Researcher: The target is the UpxY family transcription antiterminator from *Odoribacter splanchnicus*, possibly one domain of it.
Target sequence: MESVFSWYAVYTAARAEKKVKERLDQIGIENYLPLRTEYRVWSDRKKKVSVPLISGYIFVHIKEETFVPVLTTPGVVTFLKEKGKAVAIPAEQIERLRFVENQADEPLEISYEDIPAGTLVEVVRGKLGIFSKCP
Starting nanobody, our first working design: QVKLEESGGGLVQAGRSLRLSCAASEHIFSNYNMGWFRQAPGKERESVAVIFVSSGGPSYADSVKGRFTISRDNAKKTLYLQMNSLKPEDTAVYYCAAMDPDTGKATSWGQGTQVTVSS

Co-folded model of the target and the binder:
């Protein structure tokens, strides 16, 4: 049976999200790092910086054959897992996150609890509970 | 038989624009992630912009974001890099590459085209 592309959340080392993005781009692995703009005041100047919308995470769109290349990328710690398996994220949840990215002015967090099989990863702080399926 | 054919490099003044083109076969265009990479003398090759076959979405290096635009014309099987507001530090040989989406390795490279940005 041939594998299919799915989205997965990847936990990174602290402050490594942008470096992991660069490294994944370097090897042609599709990824999405949602960002927000933060303004920092330095003395009498205002500086615009882009920071991860969800601290500690980047999303990748891969097949199972590509798990090892992702895991061996410097700065990657592990996949977000449920019951020992990487959690596939439906593409529509990623598209909702892209929409939220354009409107977010505060950080988001992933709230991880025991999740029944087939349940989507939920992002629960900030603007949106991104995606519980109704039973 | 891999055919990646690059064009559009040259000498340009800082602040000006160039457009790079890369012609590819239908097989490559349909099945591989594609991107532009560059290598300046004495430095490692780095990704500049990539475009993914599955989503069509681009990803850019921080150093070029907002100045460079990657795009593709599926009918012409051509990948483009529009390079605006060029700086001397953009001087490099630019390569078109096709990358296997399953393994994350570049499998084919173009011959490279020199871009030189003068002050």
């Amino acid at each position: 049976m041939e594998s299919v592309f799915s989205w997965y959340a990847v936990y990174t080392a602290a402050r490594a999200e942008k470096k992991v993005k660069e490294r994944l781009d370097q090897i042609g692995i599709e990824n999405y790092l949602p960002l927000r703009t933060e303004y920092r005041v330095w003395s009498d100047r205002k500086k615009k910086v882009s920071v991860p919308l969800i601290s500690g995470y980047i999303f990748v769109h891969i097949k199972e054959e590509t798990f090892v290349p992702v895991l061996t990328t410097p700065g990657v710690v592990t996949f977000l897992k449920e019951k020992g398996k990487a959690v596939a994220i439906p593409a529509e949840q990623i598209e909702r996150l892209r929409f939220v990215e354009n409107q977010a002015d505060e950080p988001l967090e992933i709230s991880y609890e025991d999740i029944p099989a087939g349940t989507l990863v939920e992002v629960v702080r900030g603007k949106l509970g991104i995606f519980s399926k109704c039973p | 038989q891999v055919k990646l054919e690059e064009s559009g490099g040259g000498l340009v003044q800082a602040g000006r624009s160039l457009r790079l083109s890369c012609a590819a076969s239908e097989h490559i265009f349909s099945n591989y992630n594609m991107g532009w990479f560059r290598q300046a003398p004495g430095k490692e090759r780095e990704s500049v912009a990539v475009i993914f076959v599955s989503s069509g979405g681009p990803s850019y290096a921080d150093s070029v974001k907002g100045r460079f635009t990657i795009s593709r014309d599926n009918a012409k099987k051509t990948l483009y890099l529009q390079m605006n507001s060029l700086k001397p530090e953009d001087t490099a040989v630019y390569y078109c590459a096709a990358m296997d989406p399953d393994t994350g390795k570049a499998t084919s490279w173009g011959q490279g085209t020199q871009v030189t940005v003068s002050s």
Every structure and outcome we discuss comes from a prediction model; nothing has been measured in an assay. First mutant: M99->Y, in CDR3. What happens?

Modeller: The mutant is a poorer predicted binder, so the working design stays. The binder's M99 packs against the target's G28, and the model finds no placement for Y99 that it trusts. Perhaps the bulky, rigid ring is harder to accommodate here than methionine's slim, flexible chain.

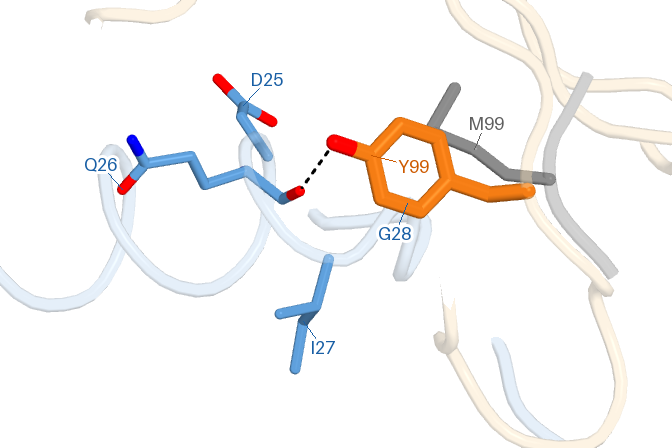
M99->Y near target residues D25, Q26, I27 and G28, with the old side chain in gray, the new one in orange and the target in blue. Each close-up shows one of several predicted models, with close polar atoms joined by dashes; only those that persist from model to model count as bonds in the text.

Researcher: Next, V50->I/S55->D/D102->E. The first two swaps are in CDR2, the third in CDR3.

Modeller: This one underperforms in silico and is dropped. In the working design, V50 packs on the target's D25, S55 hydrogen-bonds to its E30, and D102 forms a salt bridge with its K63. None of the three new side chains is placed with confidence. S55->D would set a negative charge near the negative E30, a plausible source of trouble, but the swaps came together and can't be ranked.

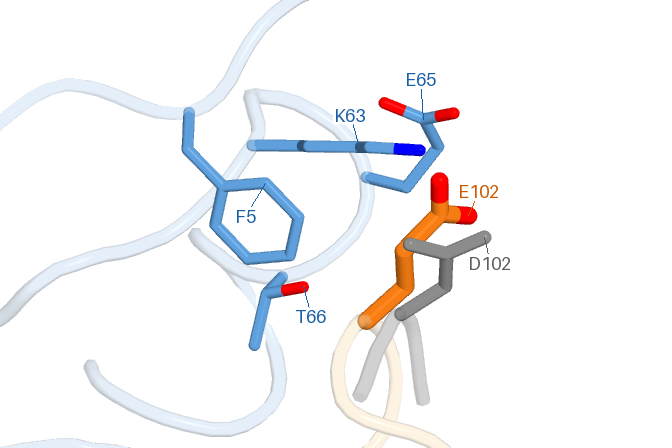
D102->E laid onto the earlier design's pose, with target residues F5, K63, E65 and T66.

Researcher: Staying in CDR2: F52->H/S55->T/S59->Y.

Modeller: Predicted affinity decreases, and the working design is unchanged. F52 lies against the target's I29 and E30, S55 hydrogen-bonds to E30, and S59 hydrogen-bonds to K21 and D25. The model can't settle any of the replacements. Histidine is smaller and more polar than phenylalanine, so it may cover I29 less well, though the other two swaps could be equally to blame.

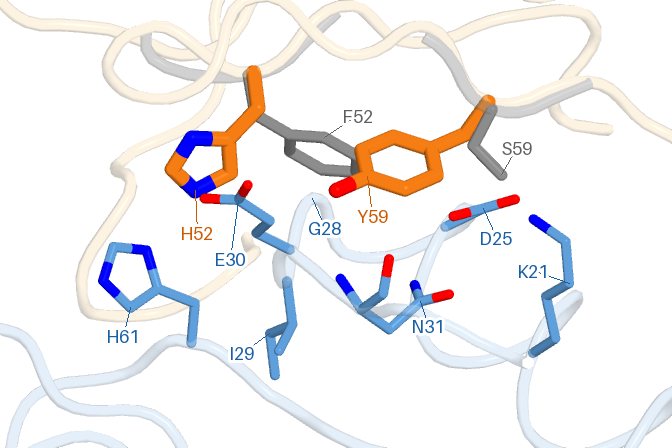
F52->H and S59->Y laid onto the earlier design's pose, with target residues K21, D25, G28, I29, E30, N31 and H61.

Researcher: Now a single swap in CDR3, G104->W.

Modeller: The modelled interface improves, and W104 enters the working design. G104 had only marginal contact with the target's I27, G28 and I29; W104 packs on I27 and P69. The likely gain is a broad aromatic surface against nonpolar neighbors. Elsewhere, the binder's S47 picks up hydrogen bonds to E22, while S54 loses its bond to H61 and S59 its bond to D25.

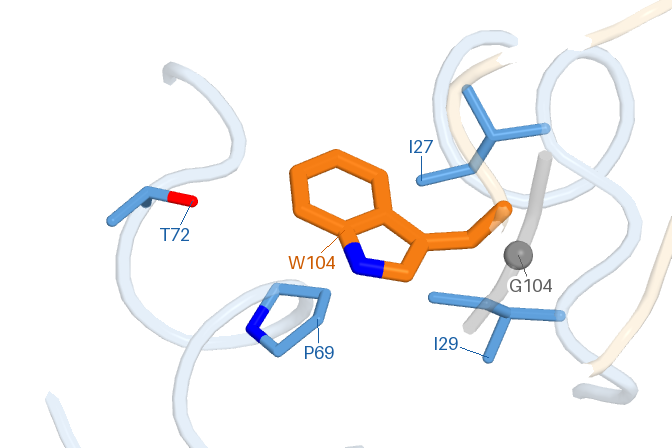
G104->W beside target residues I27, I29, P69 and T72.

Researcher: With W104 in place, try N33->S in CDR1.

Modeller: This mutant outperforms the working design in silico, so S33 is carried forward too. The contacts don't readily say why. N33 hydrogen-bonds to the backbone of the target's G28, whereas S33 only grazes that residue. The backbone of the binder's S55 gains a hydrogen bond to E30, but R45 loses one to Q26 and S59 loses one to K21.

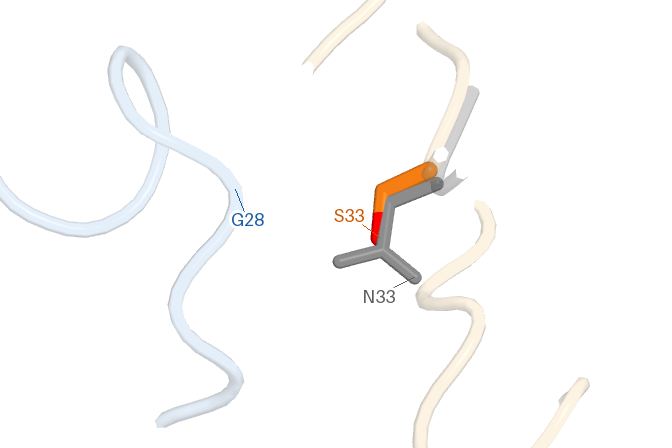
N33->S beside target residue G28.

Researcher: Then F52->K/S54->T/W104->F, spanning CDR2 and CDR3.

Modeller: Predicted affinity drops sharply, and all three swaps are discarded. Before them, F52 packs on the target's G28, I29 and E30; S54 touches F5 and hydrogen-bonds to E30; W104 rests on P69. Afterwards no new side chain has a trustworthy position. Lysine could in principle attract E30, but it gives up phenylalanine's nonpolar ring, which may matter more. The combination hides each swap's share.

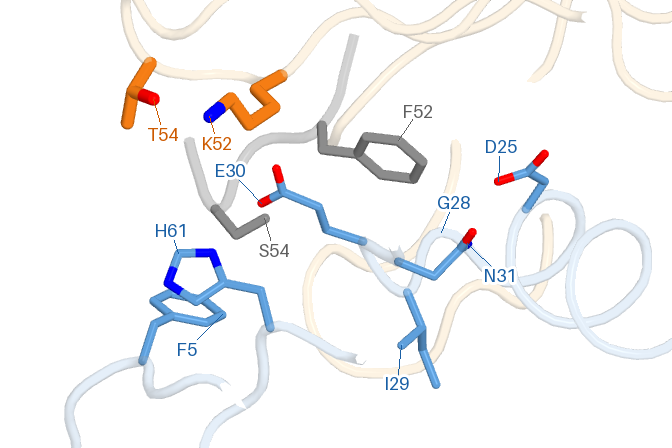
F52->K and S54->T laid onto the earlier design's pose, with target residues F5, D25, G28, I29, E30, N31 and H61.

Researcher: What about G57->S, also in CDR2?

Modeller: Predicted binding is essentially level, so the working design keeps G57. Glycine has no steady contact with the target here, and S57 merely brushes E30. The S55 backbone loses its hydrogen bond to E30. A small side chain at the edge of the contact probably has little to add or spoil.

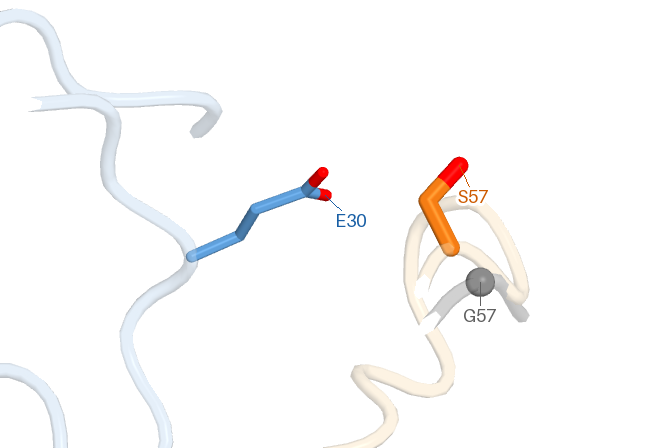
G57->S near target residue E30.

Researcher: S55->T on its own, then. It adds just one methyl group.

Modeller: Even so, it is expected to be a much weaker binder, and S55 stays. That serine hydrogen-bonds to the target's E30 through both its side chain and its backbone. Threonine could still hydrogen-bond, yet the model gives it no confident placement. The extra bulk may be what this spot can't absorb.

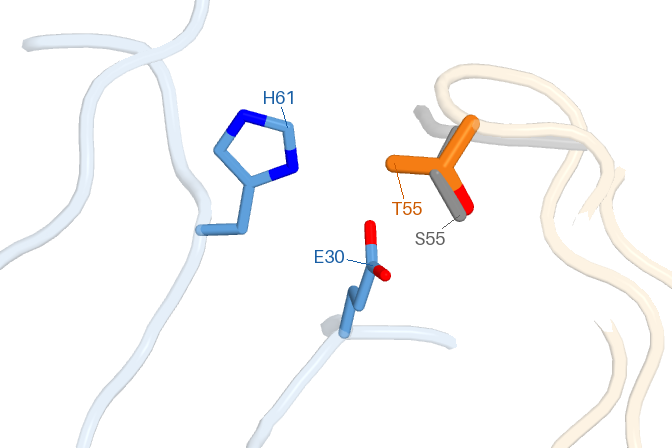
S55->T laid onto the earlier design's pose, with target residues E30 and H61.

Researcher: One position back, S54->M.

Modeller: The modelled interface deteriorates, so this swap goes no further. S54 both packs on the target's F5 and hydrogen-bonds to E30. M54 keeps the F5 contact but loses the bond, as expected of a side chain with no polar hydrogen to offer. The S55 backbone also lets go of E30, and a new hydrogen bond from S59 to K21 doesn't make up for it.

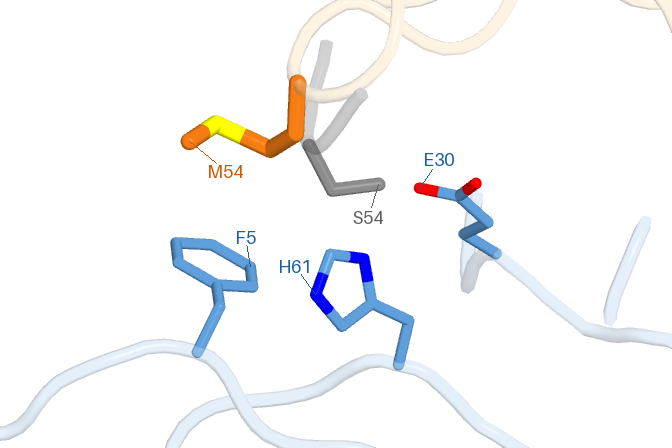
S54->M with target residues F5, E30 and H61.

Researcher: Next is G57->S/W104->G/T107->D. It brings back S57 and returns position 104 to its starting glycine.

Modeller: It is a far better predicted binder, and all three swaps join the working design. G104 touches I27 and P69 only lightly, and D107 has no steady contact, where T107 had hydrogen-bonded to the backbone of the target's Q26. In exchange, the binder's S33 now packs on G28 and hydrogen-bonds to its backbone, and V50 packs on D25. Losing the tryptophan may let the nanobody settle differently. G57->S alone changed little before, but the credit can't be divided between the other two swaps or their combination.

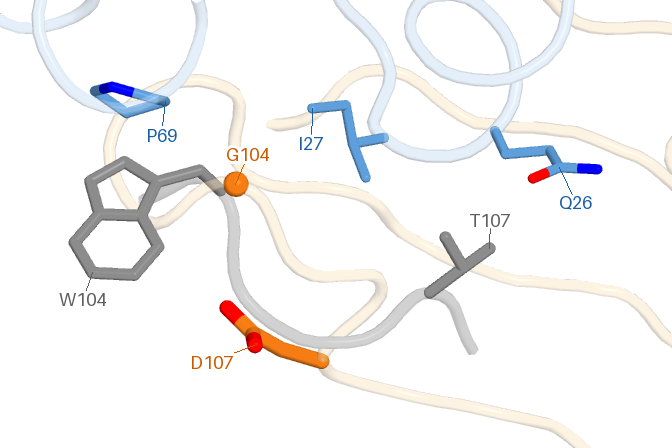
W104->G and T107->D with target residues Q26, I27 and P69.

Researcher: On that new background, S55->N.

Modeller: It underperforms by a wide margin in silico, and S55 is retained. N55 still hydrogen-bonds to the target's E30, and P101 even gains packing on G28, so the listed contacts don't account for the fall. Asparagine is larger than serine, which may strain a tight spot.

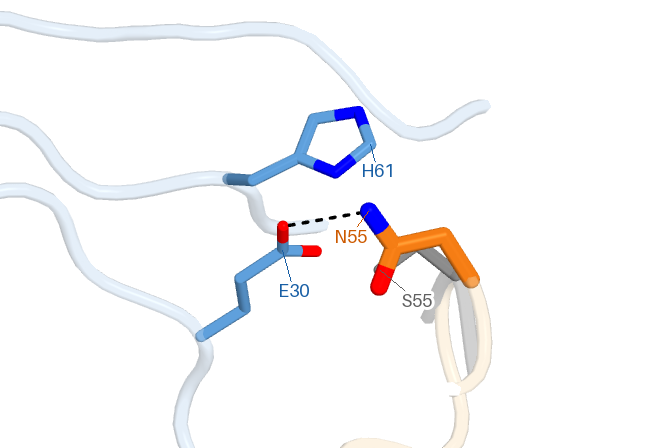
S55->N with target residues E30 and H61.

Researcher: Now three CDR3 swaps, P101->L/D102->G/A106->L.

Modeller: The prediction barely moves, and the working design stands. P101 has only light contacts, while L101 packs on the target's F5, G28 and I29 and its backbone hydrogen-bonds to T66. D102 had packed on E65 and hydrogen-bonded to T66; G102 hardly reaches the target. L106 touches Q26 as faintly as A106 did. Gains from the larger nonpolar leucine may be offsetting the lost aspartate, though the swaps weren't separated.

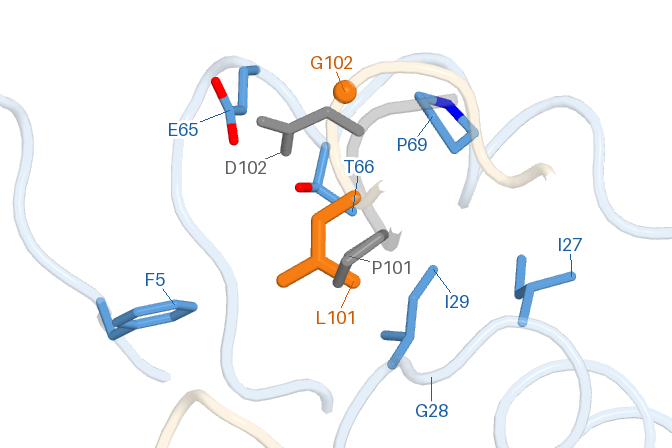
P101->L and D102->G with target residues F5, I27, G28, I29, E65, T66 and P69.

Researcher: And M99->F/D102->E/G104->L?

Modeller: This is expected to be a much weaker binder, so nothing is kept. M99 packs on the target's I27 and G28, D102 hydrogen-bonds to T66, and G104 skims I27 and P69. None of the replacements finds a dependable position. All three are larger than what they replace, so crowding is a reasonable guess, with no way to name the main culprit.

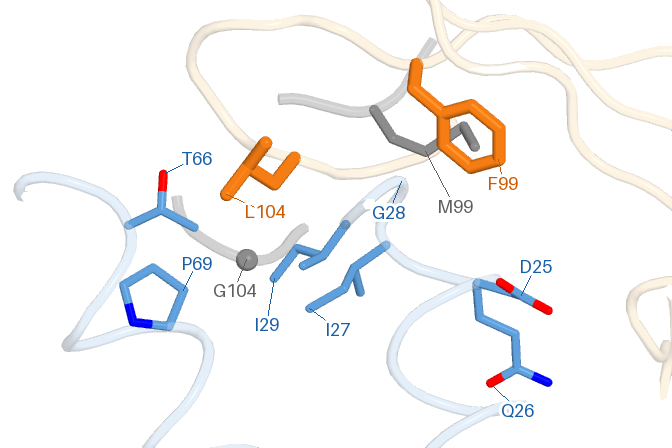
M99->F and G104->L with target residues D25, Q26, I27, G28, I29, T66 and P69.

Researcher: Then F52->G/T103->I/G104->M.

Modeller: The modelled interface deteriorates badly, and the working design holds. F52 packs on the target's D25, G28, I29 and E30, and glycine has no side chain to replace that surface. T103 and G104 make only slight contacts, at P69 and at I27 and P69. No swapped residue is placed confidently. Losing the ring probably hurts, but the CDR3 swaps may contribute.

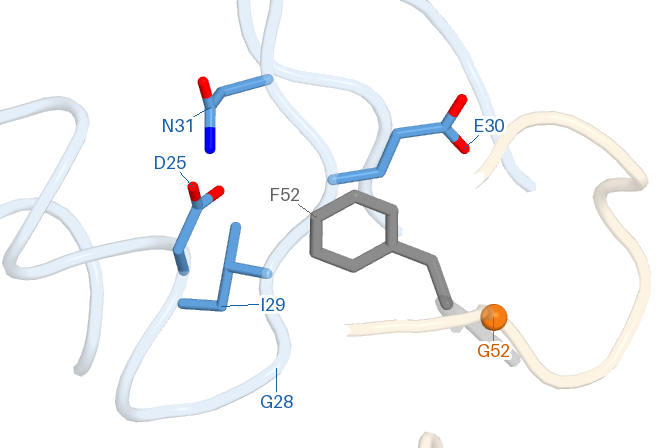
F52->G laid onto the earlier design's pose, with target residues D25, G28, I29, E30 and N31.

Researcher: S54->T by itself?

Modeller: Predicted affinity falls steeply, so S54 remains. Oddly, T54 keeps both contacts, packing on the target's F5 and hydrogen-bonding to E30. F52 loses its packing on D25, while D62 gains a salt bridge with K18 and D102 shifts toward K63. That tally doesn't explain so large a drop; the added methyl may simply fit poorly.

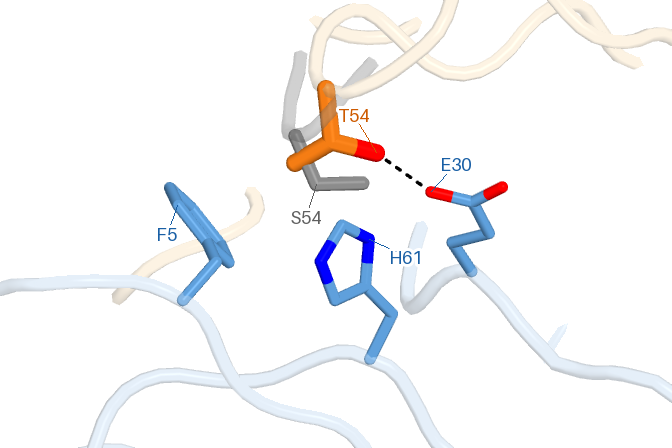
S54->T with target residues F5, E30 and H61.

Researcher: And V50->L?

Modeller: It is a poorer predicted binder, and V50 stays. L50 still packs on the target's D25, and M99 and P101 gain contacts with Q26 and I29. However, F52 no longer packs on D25, and S59 loses its hydrogen bond there. The longer side chain may nudge its neighbors out of place.

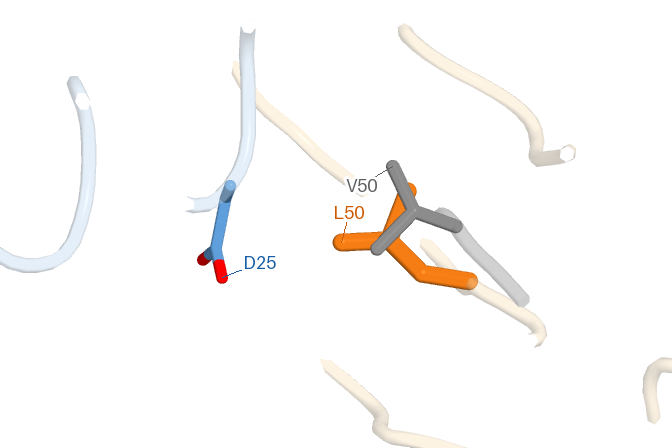
V50->L with target residue D25.

Researcher: So which design finishes on top?

Modeller: The one carrying N33->S/G57->S/T107->D relative to the start, with G104 back in place. It is predicted to bind far better than the starting design, through a confidently modelled interface.
Final sequence: QVKLEESGGGLVQAGRSLRLSCAASEHIFSNYSMGWFRQAPGKERESVAVIFVSSGSPSYADSVKGRFTISRDNAKKTLYLQMNSLKPEDTAVYYCAAMDPDTGKADSWGQGTQVTVSS

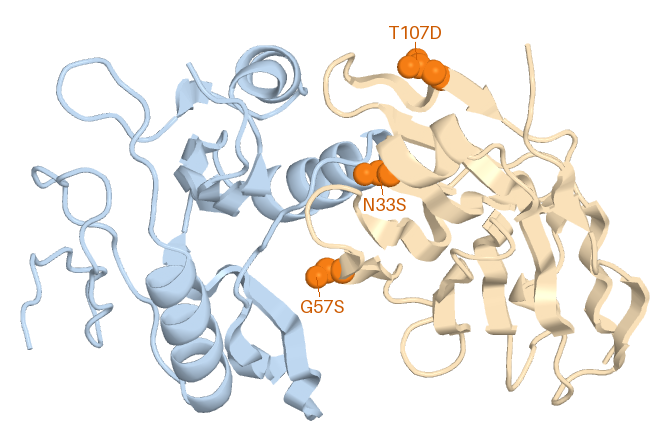
The whole final complex, with the target in pale blue, the binder in pale orange and the side chains that differ from the start as orange spheres.

Researcher: What does this target want from a binder?

Modeller: The predictions favor a compact CDR2 surface against the target's D25 to E30 stretch. They support F52 as its nonpolar center: histidine, lysine and glycine all came with losses, though always alongside other swaps. Positions 54 and 55 want serine, small and able to hydrogen-bond to E30. Threonine alone fails badly at both, as does asparagine at 55, so keeping that bond isn't enough. V50 suits D25 better than leucine does.

At 33, serine is favored over asparagine. M99 looks best left as a flexible nonpolar chain, since tyrosine alone did worse and phenylalanine failed in company. Position 104 depends on its surroundings: tryptophan helped early, yet the best design has glycine. D102 contacts E65 and T66, but its loss was tolerated when P101->L/A106->L came with it. S59 bonds to D25 and was tested only in a group, so its importance is less certain, as is the separate value of T107->D.

What to avoid, then, is extra bulk at the CDR2 serines, the loss of F52's ring and, more tentatively, negative charge facing E30.